Client: My target is a Flavobacteriales lysozyme. The site is mostly helical, with charged side chains lying among hydrophobic ones. How does an antibody Fv cover the greasy parts while accommodating the charges?

Target: MTISEYGLMFIRKWEGFRAKPYIDSSGMATIGYGFTFYPNGTKVTMQDKPISQREGIRIFKIIVKNYEKAVNKLIKVPISQNQFDALVSLCYNIGVGNFQKSALVSLVNKNPNSPEIANEFQKFVFANGKKLQGLVNRRADEARLYFEKTKKKVPMLIIATLVGLAGYFIYKRNKERRTK

Starting design: VH: DVQLQESGPSLVKPSQTLSLTCSVTGDSPRIVALSWIRKFPGNRLEYMGYVLLSGSTTYNPSLKSRISITRDTSKNQYYLDLNSVTTEDTATYYCANFLGAYWGQGTLVTVSA VL: DIVLTQSPATLSVTPGNSVSLSCRASQSVSFDLHWYQQKSHESPRLLIKYIKFRESGIPSRFRGRGRGTRFRLSINSVETEDFGMYFCQQDFSNPWTFGGGTKLEIK

Computed backbone of the complex, before any changes:
């Protein structure tokens, strides 16, 4: 699966954009939409030049793919687009290592619709031993996204085809009777 | 699916406390946050505040001295208390989830002597 | 507080024609701009979240666009069920605020 356009915007909302390097809540040099490294693998430093928002979006779309891959690898069951986007957002924020070893991944693989998953999002609210209100808010919004109803693409094409096919057979049978 | 329904008095006297309940039925895990919104005469909408699943609250600063939003998770109920009401608090009151995908039917509360 | 100014206040349209509703923010709300519809005697209904993403069940004739401080809601080929009030809403900064609304009415 790949992250949706909605999921990309969701992550950008919560990461926010910073044109200049800064030290994040965990002590890491950070720029753009939460980048601690660039697409070429080099680490962000406090001496790095500012980036434009357009460049930040370009870098973000590249870097997020690593987190898509991690979620695809670790989640072994079918999940909705909203569930995938929420998991990518969490993985992006807490890192692949913390995501991989989380009880959340185990619960999703057991039952992706388990209501306990909402509580598992709420466990990732600490940075440097401190509970951060910004993380509490983000985890709540990620849980909301995870459980947001996706209008199932019931195969409306398949349903319409079956109904149309049945209607065609009935139409054809009736027409033949009338002409005969 | 999720249903929200407001309940409480339709008439409150000035200086009293307006107390409303939002009851959540159906697929309750989809409600990770609940907001209170009111609509004044003349079609003006105002966000009053919200409470998250964690119990954390955020209030409109214009109401912060008068508002309390609480929850009872065992009953799937959320509560609004607005103290010291005046006729300016006459409105239709709604509860809604965090992003507003689910709304209650709304309840008109009139504040008059 | 971030003020959302909607225009026009009232928009009269013949069904089948297309319309565009404007919402302007007093300062940037980034992507945190949503659109609601409210018909007479009904609760508000979320149409568009985060500028352009239709809520589940919303017809494709509703389209949102914009960024920063300037936003529009388009309704292509207005249907009779579309008449009512339309509100933009921001959740970028507390307090979260609504626009004053645009009334869409039959011409």
């Amino acid at each position: 699966m790949t992250i949706s356009e909605y999921g990309l915007m969701f992550i950008r909302k919560w990461e926010g954009f910073r044109a200049k390097p800064y030290i994040d809540s965990s002590g890491m040099a950070t720029i753009g939409y939460g980048f601690t490294f660039y697409p070429n693998g080099t680490k962000v430093t406090m001496q790095d030049k500012p980036i434009s928002q357009r460049e930040g979006i370009r870098i973000f779309k590249i870097i997020v793919k690593n987190y898509e891959k991690a979620v695809n690898k670790l989640i072994k069951v079918p999940i909705s687009q909203n569930q995938f986007d929420a998991l990518v957002s969490l993985c992006y924020n807490i890192g692949v290592g913390n995501f991989q070893k989380s009880a959340l991944v185990s619960l999703v693989n057991k039952n992706p619709n388990s209501p306990e998953i909402a509580n598992e999002f709420q466990k990732f609210v600490f940075a440097n031993g401190k509970k951060l209100q910004g993380l509490v808010n983000r985890r709540a919004d990620e849980a909301r996204l995870y459980f947001e109803k996706t209008k199932k693409k019931v195969p409306m094409l398949i349903i319409a085809t079956l109904v149309g096919l049945a209607g065609y057979f009935i139409y054809k049978r009736n027409k033949e009777r009338r002409t005969k | 699916d999720v249903q929200l329904q407001e309940s409480g008095p339709s008439l409150v006297k000035p200086s009293q406390t307006l107390s409303l309940t939002c009851s959540v039925t159906g697929d309750s895990p989809r409600i990770v946050a609940l907001s209170w919104i009111r609509k004044f005469p003349g079609n003006r909408l105002e966000y009053m505040g919200y409470v998250l699943l964690s119990g954390s609250t955020t209030y409109n600063p214009s109401l912060k001295s008068r508002i309390s939003i609480t929850r009872d998770t065992s009953k799937n109920q959320y509560y609004l208390d607005l103290n010291s009401v005046t006729t300016e608090d006459t409105a239709t009151y709604y509860c809604a989830n965090f992003l507003g995908a689910y709304w209650g039917q709304g309840t008109l509360v009139t504040v008059s002597a | 507080d971030i003020v959302l100014t909607q225009s026009p206040a009232t928009l009269s349209v013949t069904p089948g024609n297309s319309v565009s509703l404007s919402c302007r923010a007093s300062q940037s709300v980034s992507f945190d701009l949503h659109w609601y519809q409210q018909k007479s005697h009904e609760s508000p209904r979320l149409l568009i979240k985060y500028i352009k993403f239709r809520e589940s069940g919303i017809p494709s004739r509703f389209r949102g666009r914009g960024r920063g401080t300037r936003f529009r809601l388009s309704i292509n080929s207005v249907e009779t069920e579309d008449f009512g009030m339309y509100f933009c809403q921001q959740d970028f900064s507390n307090p979260w605020t609504f626009g004053g609304g645009t009334k869409l009415e039959i011409k």

Consultant: We can follow that mutant by mutant, comparing each with the template, the best design so far. All structures and outcomes here are computed, with nothing measured in a lab. Numbering is sequential along each chain. Binder residues are marked heavy or light, and the rest are the target's.

Client: Evaluate heavy Arg30→Gly against the template.

Consultant: It probably underperforms. The CDR-H1 arginine hydrogen-bonds to the backbone of target Phe147 and rests against that residue and Lys149. Glycine has no side chain to do this, a plausible cause, though the mutant cannot be placed reliably.

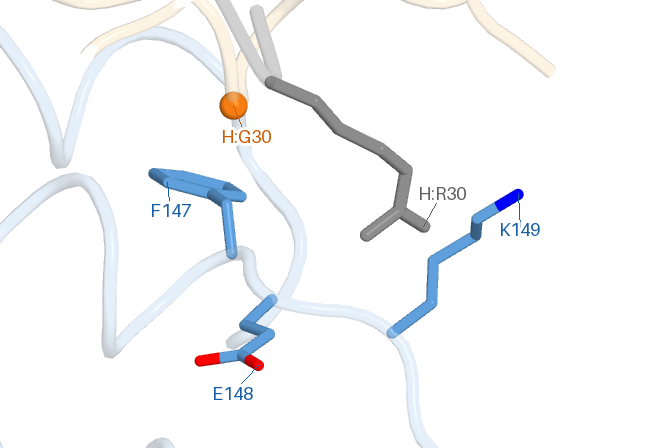
Heavy Arg30→Gly beside target Phe147, Glu148 and Lys149, with the old side chain gray, the new residue orange and the target blue. In every panel, a dashed line is a polar contact in that particular model; the discussion ignores those that don't recur across predictions.

Client: Does heavy Leu52→Ile reduce affinity?

Consultant: Yes, predicted affinity falls sharply. This CDR-H2 leucine sits against target Ala140. The mutant's binding geometry is uncertain, but branching nearer the backbone may spoil a close fit over the small alanine.

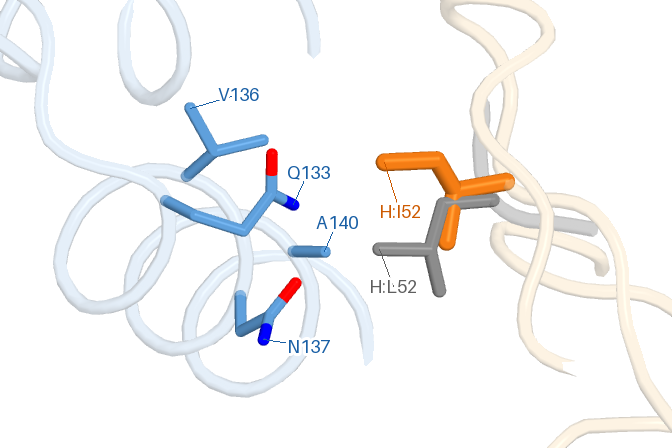
Heavy Leu52→Ile laid onto the template's pose, near target Val136, Asn137 and Ala140.

Client: Tell me whether light Lys49→Leu improves affinity.

Consultant: No, modelled affinity drops steeply. This framework lysine lies against target Tyr6 and forms a salt bridge with Glu148. Leucine's contacts are unresolved, but it cannot supply the charge, which probably matters.

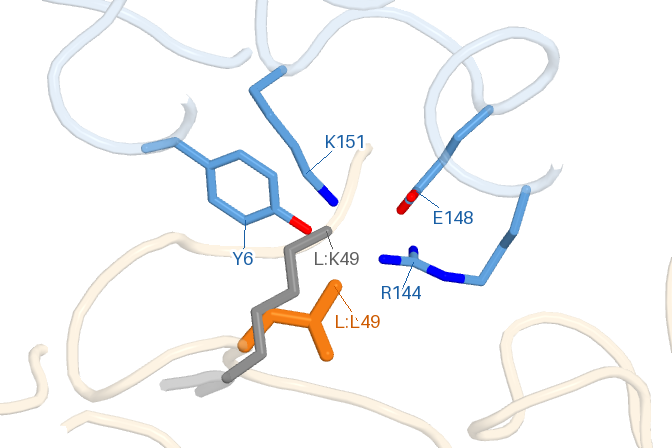
Light Lys49→Leu with target Tyr6, Arg144, Glu148 and Lys151.

Client: Explain briefly how heavy Arg30→Lys changes binding.

Consultant: It erodes predicted binding, leaving no dependable pose. With glycine also behind, I infer that the contact with target Phe147 needs arginine's reach or hydrogen-bonding geometry, beyond positive charge alone.

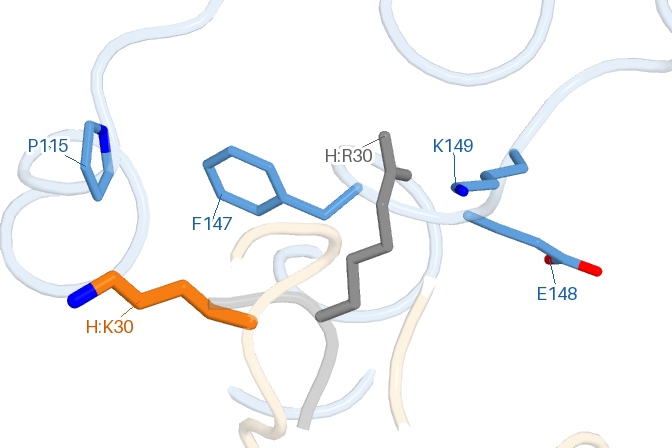
Heavy Arg30→Lys with target Pro115, Phe147, Glu148 and Lys149.

Client: Does heavy Leu99→Ile/light Lys49→Arg make the binder stickier?

Consultant: No, it is predicted to be far less sticky. Heavy Leu99 in CDR-H3 leans on target Arg144, while light Lys49 pairs with Glu148. Both edits preserve chemical character but alter shape. Either could disturb the fit, and the new arrangement is unclear.

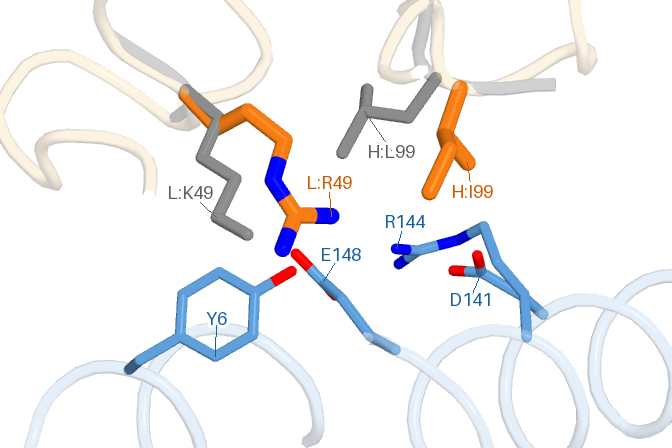
Heavy Leu99→Ile/light Lys49→Arg laid onto the template's pose, with target Tyr6, Asp141, Arg144 and Glu148.

Client: Where does light Phe53→Tyr/light Ser56→Lys stand relative to the template?

Consultant: Far behind in predicted binding, with no trustworthy placement. In CDR-L2, light Phe53 covers target Glu5, Tyr6 and Met9, whereas light Ser56 only grazes Lys151. The added hydroxyl may fit poorly, or the new lysine may repel Lys151.

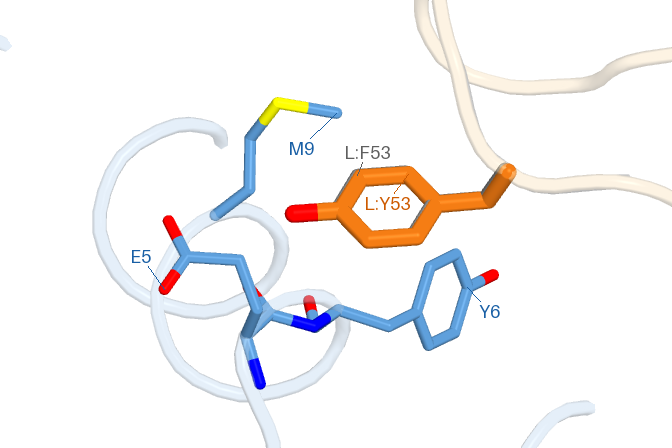
Light Phe53→Tyr laid onto the template's pose, with target Glu5, Tyr6 and Met9.

Client: How does heavy Leu99→Trp/heavy Tyr102→Lys compare?

Consultant: It probably underperforms by a wide margin. Tryptophan may be too bulky where leucine meets target Arg144. Heavy Tyr102 has no consistent target contact, but replacing it could unsettle CDR-H3. The mutant's contacts are uncertain, and neither edit can be singled out.

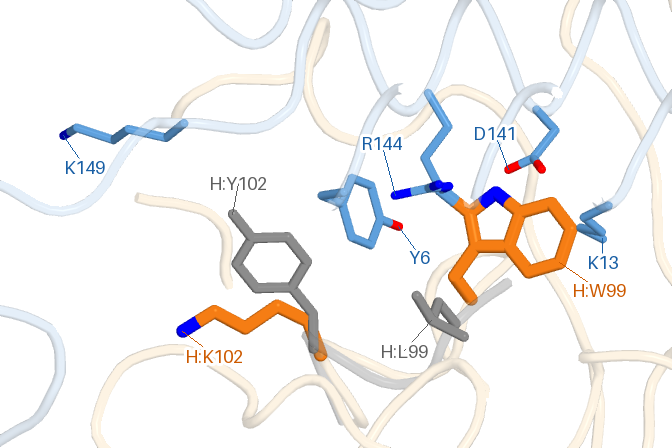
Heavy Leu99→Trp/heavy Tyr102→Lys with target Tyr6, Lys13, Asp141, Arg144 and Lys149.

Client: Does heavy Ser54→Asp/light Phe53→Val reduce affinity?

Consultant: Yes, it greatly reduces computed affinity, and no convincing pose emerges. Valine probably cannot span target Glu5, Tyr6 and Met9 as the ring does. Aspartate also adds charge where the CDR-H2 serine brushes Gln122 and Val136, so either edit may contribute.

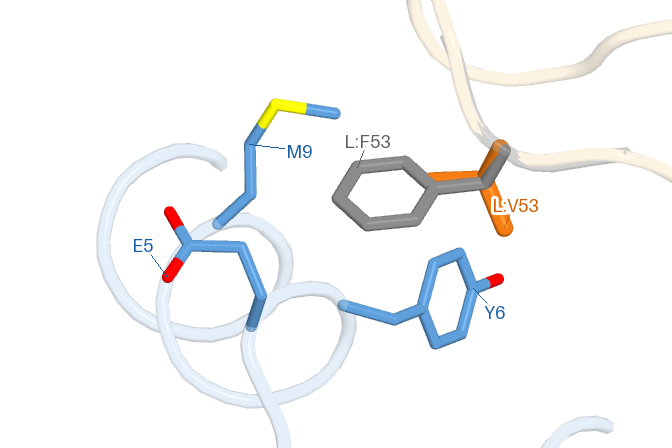
Light Phe53→Val laid onto the template's pose, with target Glu5, Tyr6 and Met9.

Client: Tell me whether heavy Ser28→Leu improves affinity.

Consultant: Yes, predicted affinity improves, and this mutant becomes the template. Neither side chain at this CDR-H1 position steadily touches the target, and light Tyr50 loses its hydrogen bond to target Lys13. The contacts do not explain the gain.

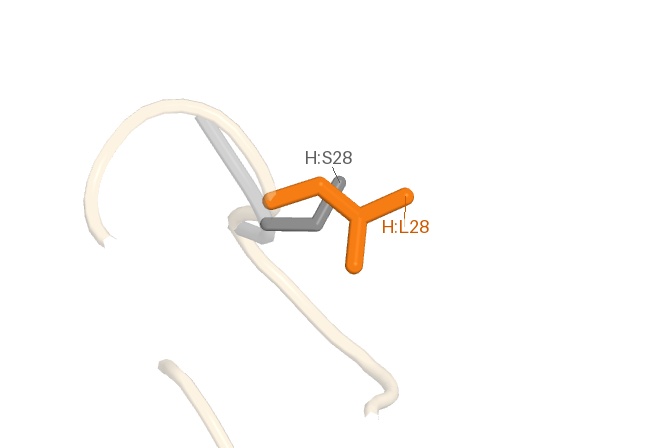
Heavy Ser28→Leu, with no target residue close enough to draw.

Client: How does heavy Ser54→Asn/light Phe92→Arg change binding?

Consultant: It boosts modelled binding, so both edits join the template. Asparagine hydrogen-bonds to target Gln122, which serine only skims, perhaps because the amide reaches farther. In CDR-L3, arginine just reaches Lys13, whereas phenylalanine has no lasting contact. The new bond is an appealing explanation, but neither edit appears alone.

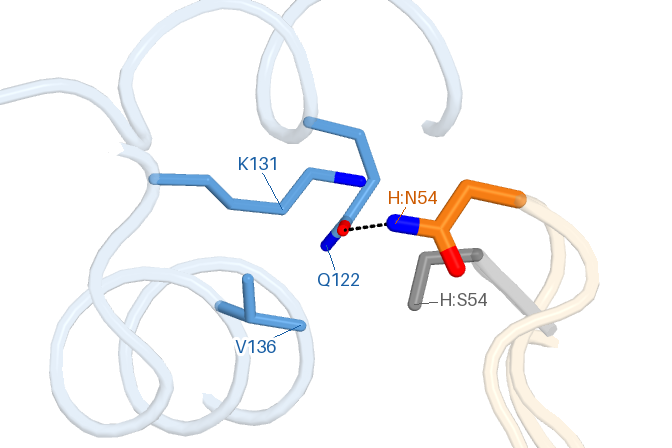
Heavy Ser54→Asn with target Gln122, Lys131 and Val136.

Client: Does light Phe53→Met make the binder stickier?

Consultant: No, it is expected to be much less sticky. Methionine is hydrophobic but flexible, and its placement is uncertain. Together with the tyrosine and valine mutants, this lone edit suggests that target Glu5, Tyr6 and Met9 prefer a flat, unsubstituted ring.

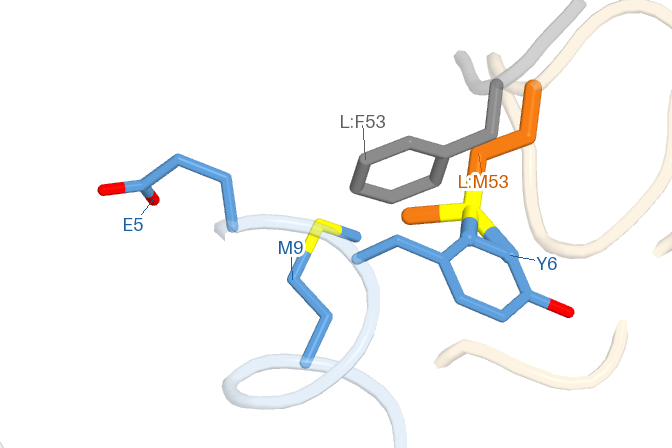
Light Phe53→Met with target Glu5, Tyr6 and Met9.

Client: Where does heavy Tyr50→Gln/light Arg92→Tyr stand?

Consultant: Behind the template in predicted binding. Heavy Tyr50 in CDR-H2 grazes target Asn137, light Arg92 grazes Lys13, and neither replacement keeps a steady contact. Such faint contacts hardly explain the loss.

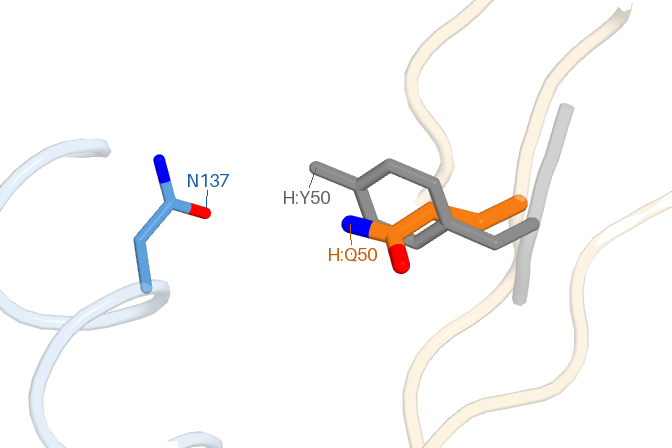
Heavy Tyr50→Gln with target Asn137.

Client: Evaluate heavy Val32→Tyr/heavy Thr58→Asn.

Consultant: It probably falls far short of the template. Heavy Val32 in CDR-H1 nestles against target Ala143 and Arg144, while heavy Thr58 scarcely reaches Gln133. Crowding by tyrosine is plausible, though paired edits and an unreliable pose leave the cause open.

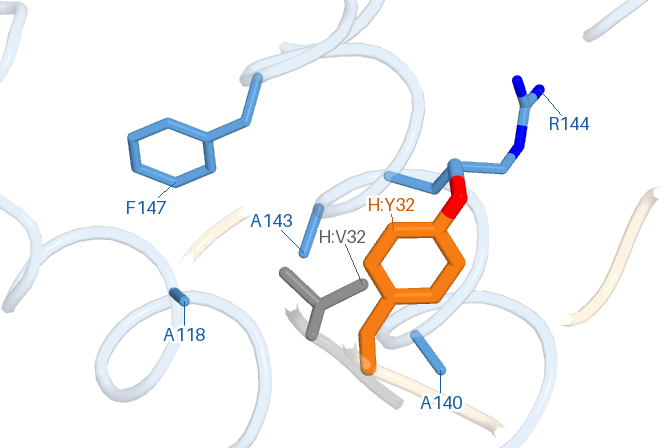
Heavy Val32→Tyr with target Ala140, Ala143, Arg144 and Phe147.

Client: Does light Tyr50→Phe/light Glu55→Asp reduce affinity?

Consultant: No, it raises predicted affinity, and both CDR-L2 edits are kept. Phenylalanine retains the packing against target Tyr6, Met9 and Lys13, giving up the hydrogen bond that the template's tyrosine makes to Asp141. The shorter aspartate remains near the like-charged Glu148, but light Lys49 no longer sits close to positive Arg144. Reduced repulsion may help, though the credit cannot be divided.

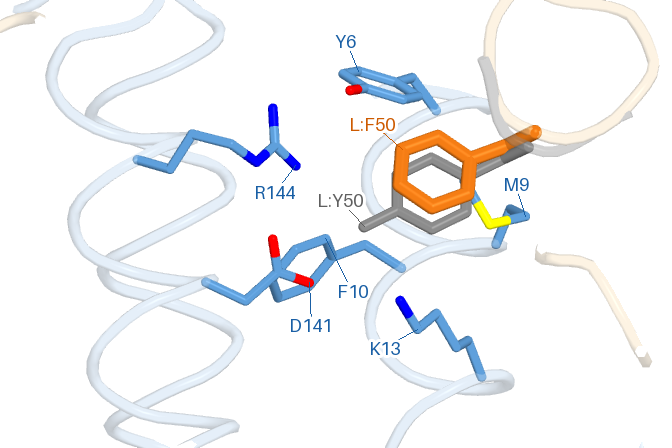
Light Tyr50→Phe with target Tyr6, Met9, Lys13, Asp141 and Arg144.

Client: Which design is best overall?

Consultant: The one carrying heavy Ser28→Leu/heavy Ser54→Asn/light Tyr50→Phe/light Glu55→Asp/light Phe92→Arg. It is predicted to bind far better than the start, with a confidently modelled interface.

Final design: VH: DVQLQESGPSLVKPSQTLSLTCSVTGDLPRIVALSWIRKFPGNRLEYMGYVLLNGSTTYNPSLKSRISITRDTSKNQYYLDLNSVTTEDTATYYCANFLGAYWGQGTLVTVSA VL: DIVLTQSPATLSVTPGNSVSLSCRASQSVSFDLHWYQQKSHESPRLLIKFIKFRDSGIPSRFRGRGRGTRFRLSINSVETEDFGMYFCQQDRSNPWTFGGGTKLEIK

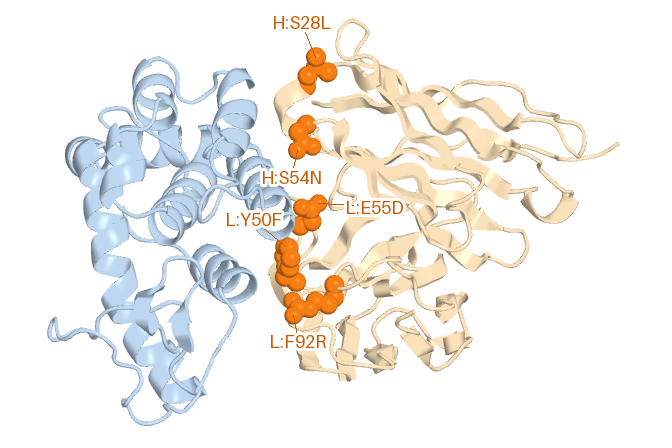
The final complex, with the target pale blue, the binder pale orange and side chains that differ from the start as orange spheres.

Client: What does this target want from a binder?

Consultant: The predictions favor phenylalanines at light 31, 50 and 53, covering the helical face around target Tyr6, Met9 and Lys13. On the stretch from Ala140 to Arg144, they favor heavy Val32, heavy Leu52 and heavy Leu99, aliphatic side chains working alongside heavy Phe98.

Polar anchors complete the interface. Heavy Arg30 bonds to the backbone of target Phe147, and salt bridges join light Lys49 to Glu148, light Asp32 to Lys13 and heavy Asp1 to Lys149. Heavy Leu28 is favored for unclear reasons. Heavy Asn54, light Asp55 and light Arg92 are supported only through paired edits, and the asparagine's bond to Gln122 is not evident in the final model.

The predictions argue against enlarging heavy 32 or 99, removing the charge at light 49, or replacing the ring at light 53. Even conservative swaps, such as isoleucine at heavy 52 or lysine at heavy 30, are disfavored, so shape appears to matter as much as chemical class.